Client: The target is uracil-DNA glycosylase from Alphaherpesvirinae.

Target sequence: MPYTRHALREYERRSRVEQVLPPKADIFAWTRYAAPEDIKVVILGQDPYHSRGQAHGLAFSVNRGVPVPPSLQNIYAAVQKNFPGAPRPSHGCLEDWARRGVLLLNTSLTVRSGAPGSHSSLGWGRLVHAVLARLSAESGPLVFMLWGAHAQRAFGAAGKRHLVLTYSHPSPLSRAPFVHCTHFAEANAFLEQHGRGGVDWSIV

Starting nanobody, numbered sequentially along the chain: EVQLVESGGGLVQTGDSLRLSCAASGSTSGVDQSAWFRQAPGKQRELVARVSSDGSTSYADFAKVRFTISRDTAKQTVYLQMSSLRPEDTAVYYCAVDISNLLYWGQGTQVTVSS

The two are predicted to dock like this:
């Protein structure tokens, strides 16, 4: 893909003069947990966490041993409200969601350490758009979860067979508290209606 | 590293106006939400106003008429314009910003309104 070559070329140029996150091996981690045909849900993030040791290539996810960030704490609270009795995870690693068909995709795949948004023009946006367009065209019915204005603006059109869910960003500063977001239950109802089975949103 | 620096506080008289500023260092984008909070002595910190990346705003009831929150994205600065100040507005005012899912707070700026 020409978008991939361009973005990687710019990444290599930047990595020679600045610390880039996540580590190179993790930039495409979002591709390695489920086959494209097994993807059920897409969650869009903006860019990787910009402090060393946090990001590992999955949107909203942090490495084990890293404190759970405030937005992810709110996501966990919403999951518990959607599914009473769900355990509260003590870590922020979302690899189990990725294995279960949740695509955790940032619209910028890299960032300079300490400088959020610094790679937003590096060319990742065109690559991510192409990936989403292809997934939408070639997959069974999907659920897209678009939290906040950035994700909603970054998302293109989806085919009519897909479910597109919008809500406020999970930030503690958002006007609508994220704990009331019902997207997890709505996604499961949709997926079950279409014979795909729901997602087990629990994390241990 | 991202740091928030508030300025513009001080001692003023009832009826005066003040403009608080919150400058973010080290960030050019990724700001989802910005907000001002305040904390009077012996009271809990309370929301004053918020503004999202799409420009939409919301205000606490006490602030809706007299205070205006705004952003200058080119300067990476959030403002709180306060007018018709009253003694009950006396508090430490804190800036808060969510940047790429991380929440940052400033150290606060004192506003004191005398009769």
């Amino acid at each position: 893909m020409p978008y991939t070559r361009h973005a990687l070329r710019e990444y290599e140029r930047r990595s020679r003069v600045e610390q880039v996150l996540p580590p190179k091996a993790d930039i495409f981690a979002w591709t390695r947990y489920a086959a494209p045909e097994d993807i059920k849900v897409v969650i869009l993030g903006q860019d990787p966490y910009h402090s060393r040791g946090q990001a590992h290539g999955l949107a909203f996810s942090v490495n084990r041993g890293v404190p759970v960030p405030p937005s992810l704490q709110n996501i966990y609270a919403a999951v518990q409200k959607n599914f009473p009795g769900a355990p509260r995870p003590s870590h922020g690693c979302l690899e189990d969601w990725a294995r279960r068909g949740v695509l955790l995709l940032n619209t910028s795949l890299t960032v300079r350490s300490g400088a959020p948004g610094s790679h937003s023009s590096l060319g990742w946006g065109r690559l991510v758009h192409a990936v989403l367009a292809r997934l939408s065209a070639e997959s069974g019915p999907l659920v897209f979860m678009l939290w906040g204005a950035h994700a909603q603006r970054a998302f293109g059109a989806a085919g009519k067979r897909h479910l597109v869910l919008t809500y406020s960003h999970p930030s503690p500063l958002s006007r609508a508290p994220f704990v009331h977001c019902t997207h997890f239950a709505e996604a499961n109802a949709f997926l079950e209606q279409h014979g795909r089975g729901g997602v087990d949103w629990s994390i241990v | 590293e991202v740091q928030l620096v508030e300025s513009g506080g001080g001692l003023v008289q009832t009826g005066d106006s003040l403009r608080l500023s919150c400058a973010a260092s080290g960030s050019t984008s990724g700001v989802d939400q910005s907000a001002w909070f305040r904390q009077a002595p012996g009271k809990q910190r309370e929301l004053v106003a918020r503004v999202s990346s799409d420009g939409s705003t919301s205000y606490a009831d006490f602030a809706k008429v007299r205070f205006t929150i705004s952003r200058d994205t080119a300067k990476q600065t959030v403002y709180l314009q306060m007018s018709s100040l009253r003694p009950e507005d006396t508090a430490v005012y804190y800036c808060a910003v969510d940047i790429s899912n991380l929440l940052y707070w400033g150290q606060g700026t004192q506003v004191t309104v005398s009769s």

Consultant: Every structure and outcome here is computed, and none is measured.

Client: What does S56D in the binder's CDR2 do?

Consultant: It comes out far ahead of the starting design in the prediction. S56 has no stable contact with the target, whereas D56 forms a salt bridge with target R175, and the backbone of binder T57 gains a hydrogen bond to the same arginine. Binder R50 also lies near R175, so the carboxylate may help offset two neighboring positive charges. This becomes the best design so far.

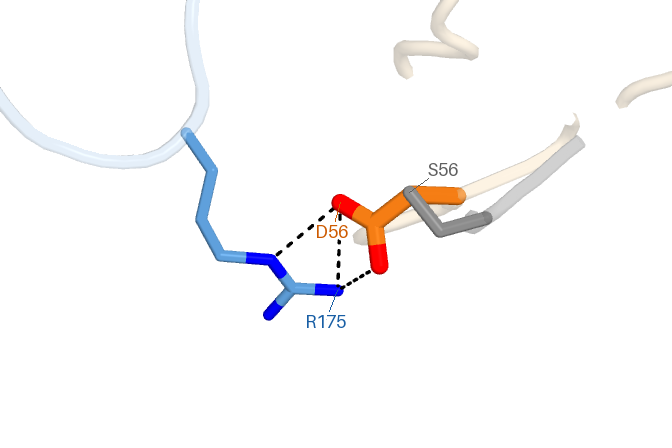
S56D beside target R175, with the old side chain in gray, the new one in orange and the target residue in blue. Throughout, dashed lines are the polar contacts of just the one model drawn; the text counts only contacts that most of the models share.

Client: What about adding V31P in CDR1?

Consultant: The prediction is about level. Neither valine nor proline holds a contact with the target here. Nearby, binder S27 and T28 pick up contacts with the target loop carrying P116 and S118, but these bring no clear advantage, and the substitution is left out.

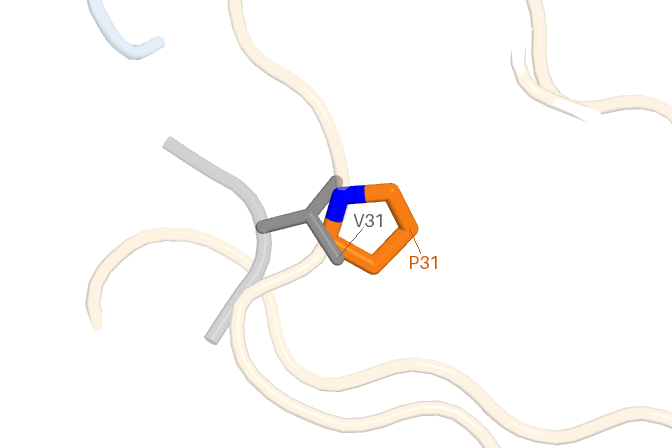
V31P, with no target residue near enough to be drawn.

Client: And S100D in CDR3?

Consultant: That design falls far behind and is dropped. Binder S100 hydrogen-bonds to target D47, while the aspartate variant cannot be placed reliably on the target. A likely reason is that it trades a small hydrogen-bond donor for a negative charge next to another carboxylate.

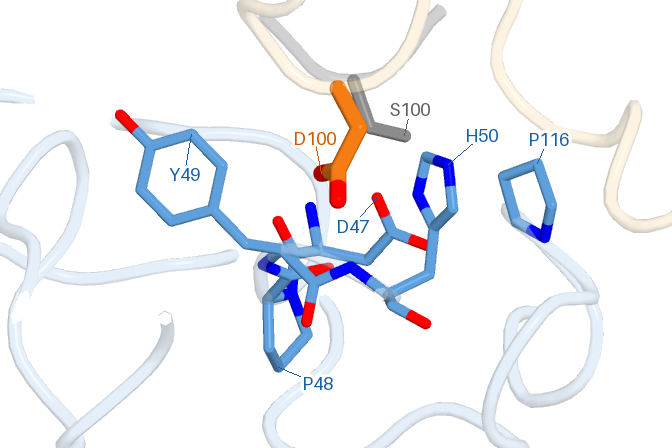
S100D laid onto the earlier design's pose, with target D47, P48, Y49, H50 and P116.

Client: How does A96F, at the start of CDR3, fare?

Consultant: It comes out far behind in the prediction, so alanine stays. The methyl group of binder A96 rests against target L173. With phenylalanine, no trustworthy arrangement of the complex emerges. Both side chains are hydrophobic, which suggests a problem of size: the ring may take the space that L173 needs.

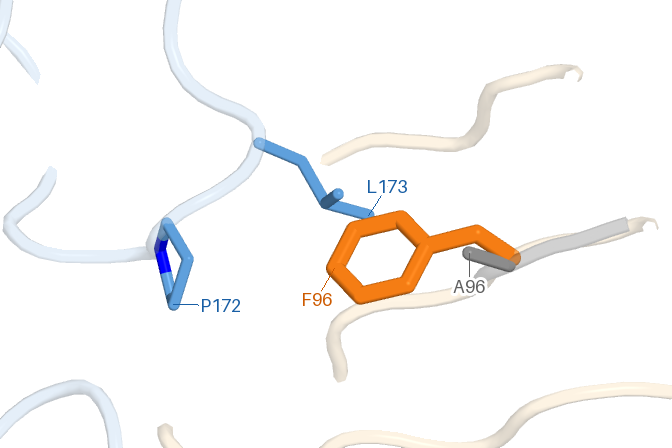
A96F overlaid on the earlier design's pose, near target P172 and L173.

Client: What happens with S29F+V31P+I99V+L102Q, across CDR1 and CDR3?

Consultant: This design comes out ahead, and all four substitutions join S56D in the best design so far. Binder S29 hydrogen-bonds to the backbone of target G117, whereas F29 lies against target Q46, D47, P116, G117 and S120. Binder Q102 keeps the leucine's packing with target Y49 and H50, loses P69, and adds a hydrogen bond to target Q54 that a leucine side chain cannot make.

Binder V99 meets target P116 as the isoleucine does, and P31 has no lasting contact. Binder E1 and T28 also gain backbone hydrogen bonds to target G114 and P116, respectively. V31P alone makes little difference, but the gain cannot be assigned to any single substitution.

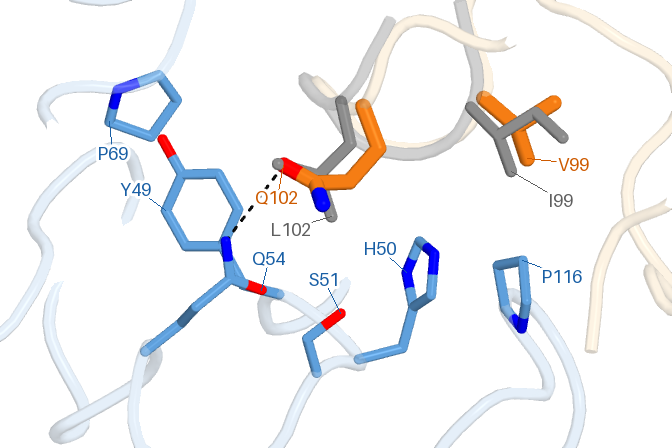
L102Q and I99V, with target Y49, H50, S51, Q54, P69 and P116.

Client: What does Q33H in CDR1 do?

Consultant: It finishes about even with the best design so far. Binder Q33 sits against target L173 and S174, and the histidine ring extends that contact to H169 and S171. Touching more residues does not by itself improve predicted binding, and glutamine is retained.

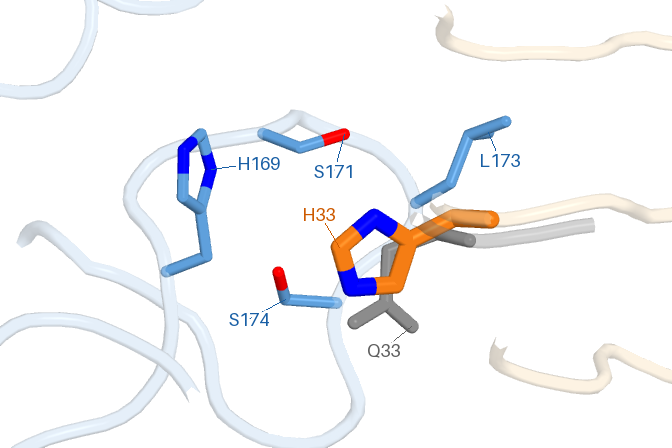
Q33H, with target H169, S171, L173 and S174.

Client: How about S27I+S58T+S100N+Y104F, which involves all three CDRs?

Consultant: The prediction puts it far behind, and none of it is kept. Binder I27 still lies against target P116 but lacks the serine's hydrogen bond to its backbone. Likewise, binder F104 touches target H50 without the tyrosine's hydrogen bond. Binder position 58 only grazes target R175 either way, though neighboring T57 loses its backbone bond to that arginine.

Binder N100 keeps a hydrogen bond to target D47 and adds others to the backbone of D47 and P48. The losses elsewhere may outweigh these, or asparagine may itself fit poorly. This design cannot separate the two.

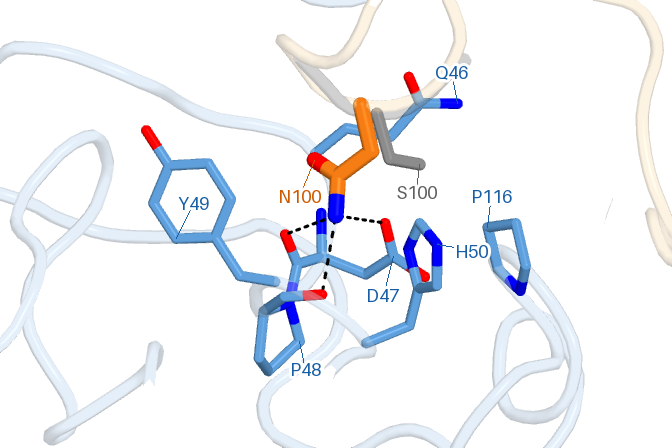
S100N, with target Q46, D47, P48, Y49, H50 and P116.

Client: And S34R in CDR1?

Consultant: It comes out ahead and becomes the best design so far. Its own contacts do not explain why: S34 has no regular partner on the target, and R34 only brushes target L173. Elsewhere in the loop, binder F29 gains a backbone hydrogen bond with target P116 and contact with S118, and binder P31 reaches target Q46. Binder S27 and T28 give up their bonds to P116. The arginine may therefore act indirectly, by shifting how CDR1 sits.

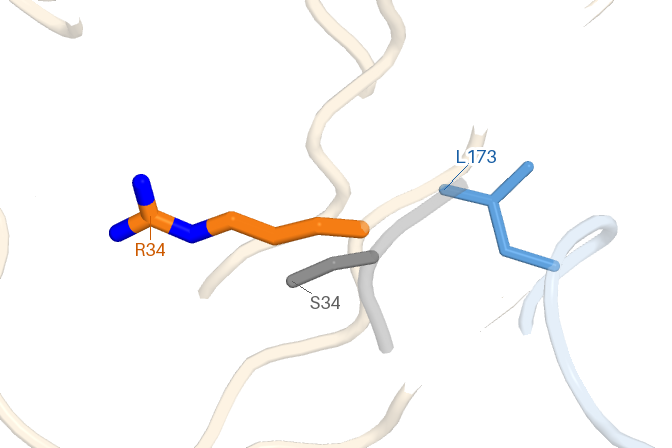
S34R near target L173.

Client: What about P31T in the same loop?

Consultant: That one comes out behind in the prediction, so proline stays. Binder P31 now packs against target Q46 and H150, and threonine keeps only Q46. Binder Q33 gains a hydrogen bond to target S174, but binder F29 loses its backbone bond to target P116 and its contacts with G117 and S118. Proline's rigid ring may support this particular loop shape, which would fit its having no clear effect when first tried in a different CDR1.

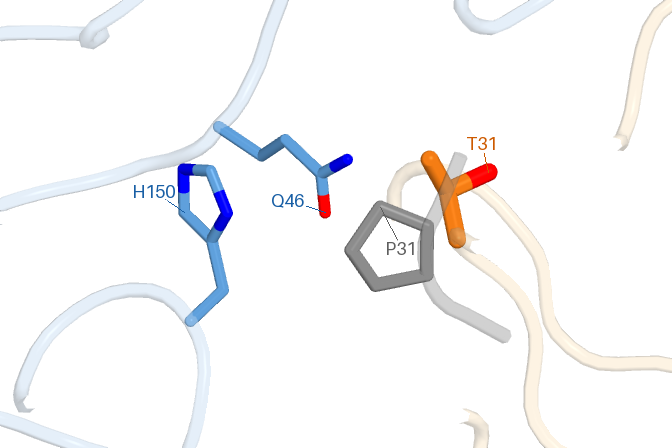
P31T, with target Q46 and H150.

Client: How does F29K, also in CDR1, compare?

Consultant: The prediction hardly moves, and F29 remains. Lysine preserves the backbone hydrogen bond with target P116 and the contact with G117, while giving up the phenylalanine's packing against P116 and S118. At this stage the aromatic ring seems dispensable, and backbone placement may matter more.

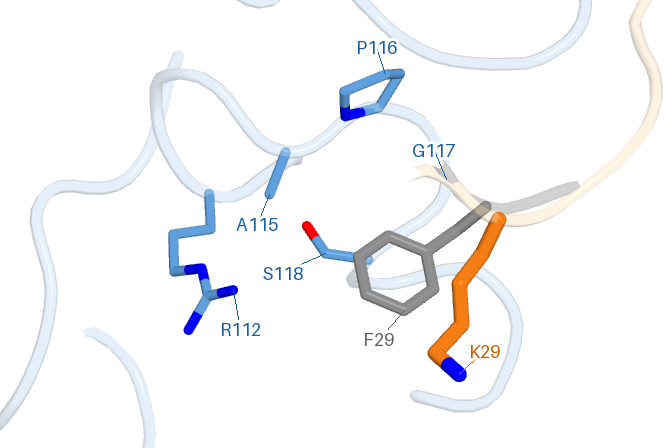
F29K, with target R112, A115, P116, G117 and S118.

Client: What comes of F29S+P31I+N101D+Q102H, in CDR1 and CDR3?

Consultant: It lands far behind and is discarded. There is no dependable model of this complex, so only the old contacts offer clues. Besides the CDR1 packing, the substitutions affect binder N101, which nestles against target Y49, F60 and S71 and hydrogen-bonds to S71, and binder Q102, which bonds to target S51 and Q54. Burying an aspartate beside those aromatic rings could be costly, but any of the four may contribute.

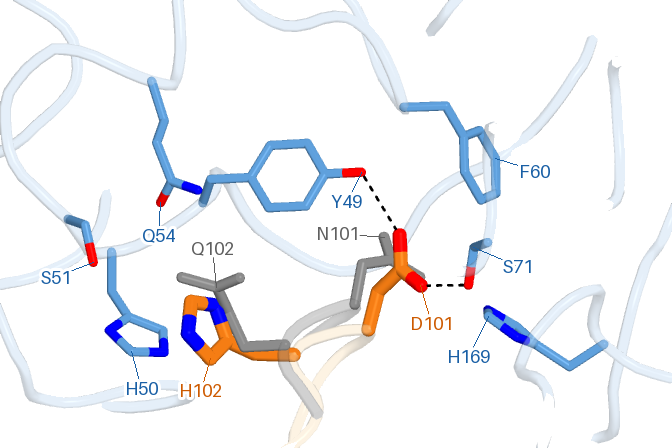
N101D and Q102H, with target Y49, H50, S51, Q54, F60, S71 and H169.

Client: And S27G in CDR1?

Consultant: It is roughly a tie, and serine stays. Binder S27 only skims the target loop from R112 to P116, and glycine is similarly peripheral. Binder T28 and P31 gain backbone hydrogen bonds to the target while F29 and L103 lose some packing, changes that may cancel out.

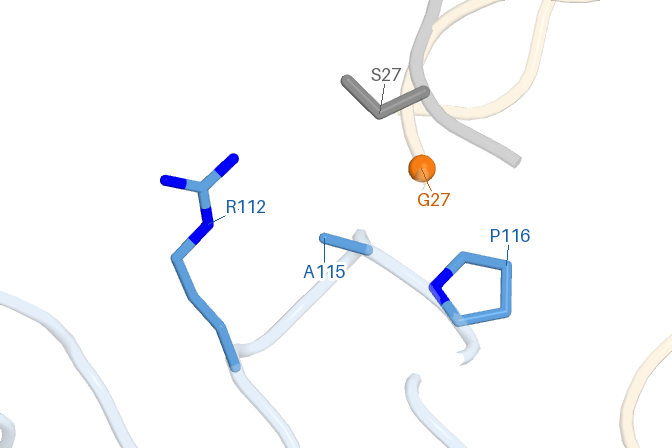
S27G, with target R112, A115 and P116.

Client: What about S27G+F29W+G30T+V97M, in CDR1 and CDR3?

Consultant: This design trails the best design so far by a wide margin and is set aside. Binder W29 still touches target P116, but without the backbone hydrogen bond or the contacts with G117 and S118. Binder P31 loses target Q46 and H150, and binder Q102 loses its bond to target S51. Binder positions 27, 30 and 97 have little or no target contact before or after. Since S27G alone is about neutral, the added bulk or the loss of flexible G30 may distort the loops, though no one cause is isolated.

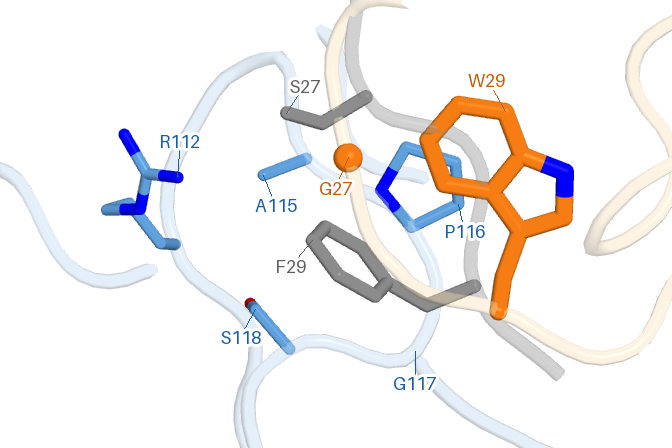
F29W and S27G, with target R112, A115, P116, G117 and S118.

Client: How does D98L in CDR3 do?

Consultant: It comes out far behind in the prediction, and aspartate is kept. Binder D98 hydrogen-bonds to target S171 and lies against S171 and L173, whereas the leucine variant finds no convincing position on the target. Leucine has a similar branched shape but cannot accept a hydrogen bond, so this spot probably needs a polar group despite the nearby L173.

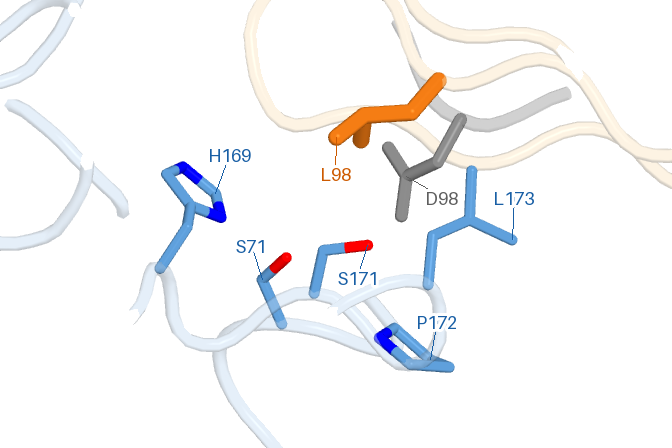
D98L, with target S71, H169, S171, P172 and L173.

Client: And S100Q in CDR3?

Consultant: The prediction places it far behind, so serine remains. Binder S100 now hydrogen-bonds to both Q46 and D47 of the target. Glutamine keeps the Q46 bond and adds packing against Q46, D47 and P116, but loses the D47 bond. Together with the aspartate and asparagine designs, this suggests a site suited to a small hydroxyl side chain.

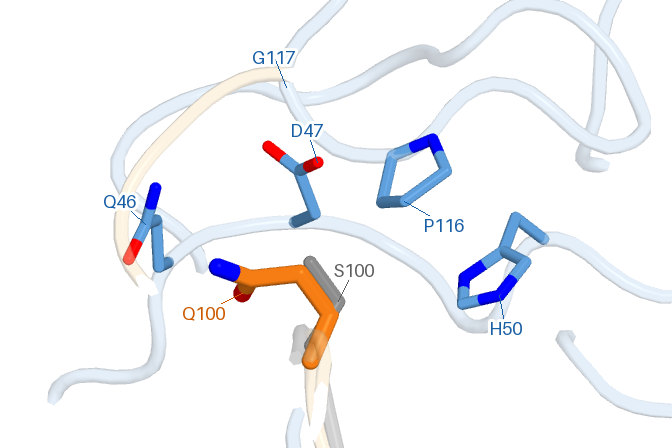
S100Q, with target Q46, D47, H50, P116 and G117.

Client: Which design is best overall?

Consultant: The one carrying S29F+V31P+S34R+S56D+I99V+L102Q. It comes out far ahead of the starting nanobody in the prediction, and its interface is modelled with confidence.

Final sequence: EVQLVESGGGLVQTGDSLRLSCAASGSTFGPDQRAWFRQAPGKQRELVARVSSDGDTSYADFAKVRFTISRDTAKQTVYLQMSSLRPEDTAVYYCAVDVSNQLYWGQGTQVTVSS

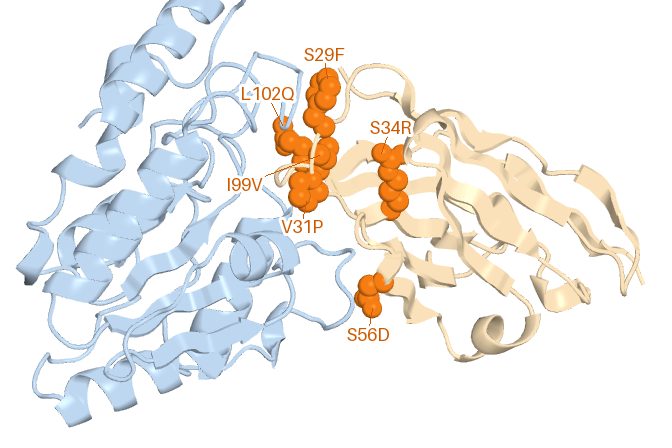
The final complex, with the target in pale blue, the binder in pale orange and side chains that differ from the start as orange spheres.

Client: So what does this target want from a binder?

Consultant: The predictions favor a snug seat for target L173, formed by binder Q33, A35, F37, A96, D98 and L103, with a small side chain at 96. They also favor acidic CDR2 residues facing the target's arginines: D56 pairs with R175, the clearest single gain, and D54 with R153.

In CDR3, they favor closely matched polar groups: binder D98 for target S171, S100 for Q46 and D47, N101 for S71, Q102 for S51 and Q54, and Y104 for H50. Positions 101, 102 and 104 change only in combinations, so their individual needs are less certain. In CDR1, they favor R34, proline at 31 in that setting, and a backbone at 29 that can bond to target P116, with some freedom in the side chains at 27, 29 and 33.

The predictions argue against a bulky ring at 96, a hydrophobic replacement at 98, and an acidic or longer side chain at 100.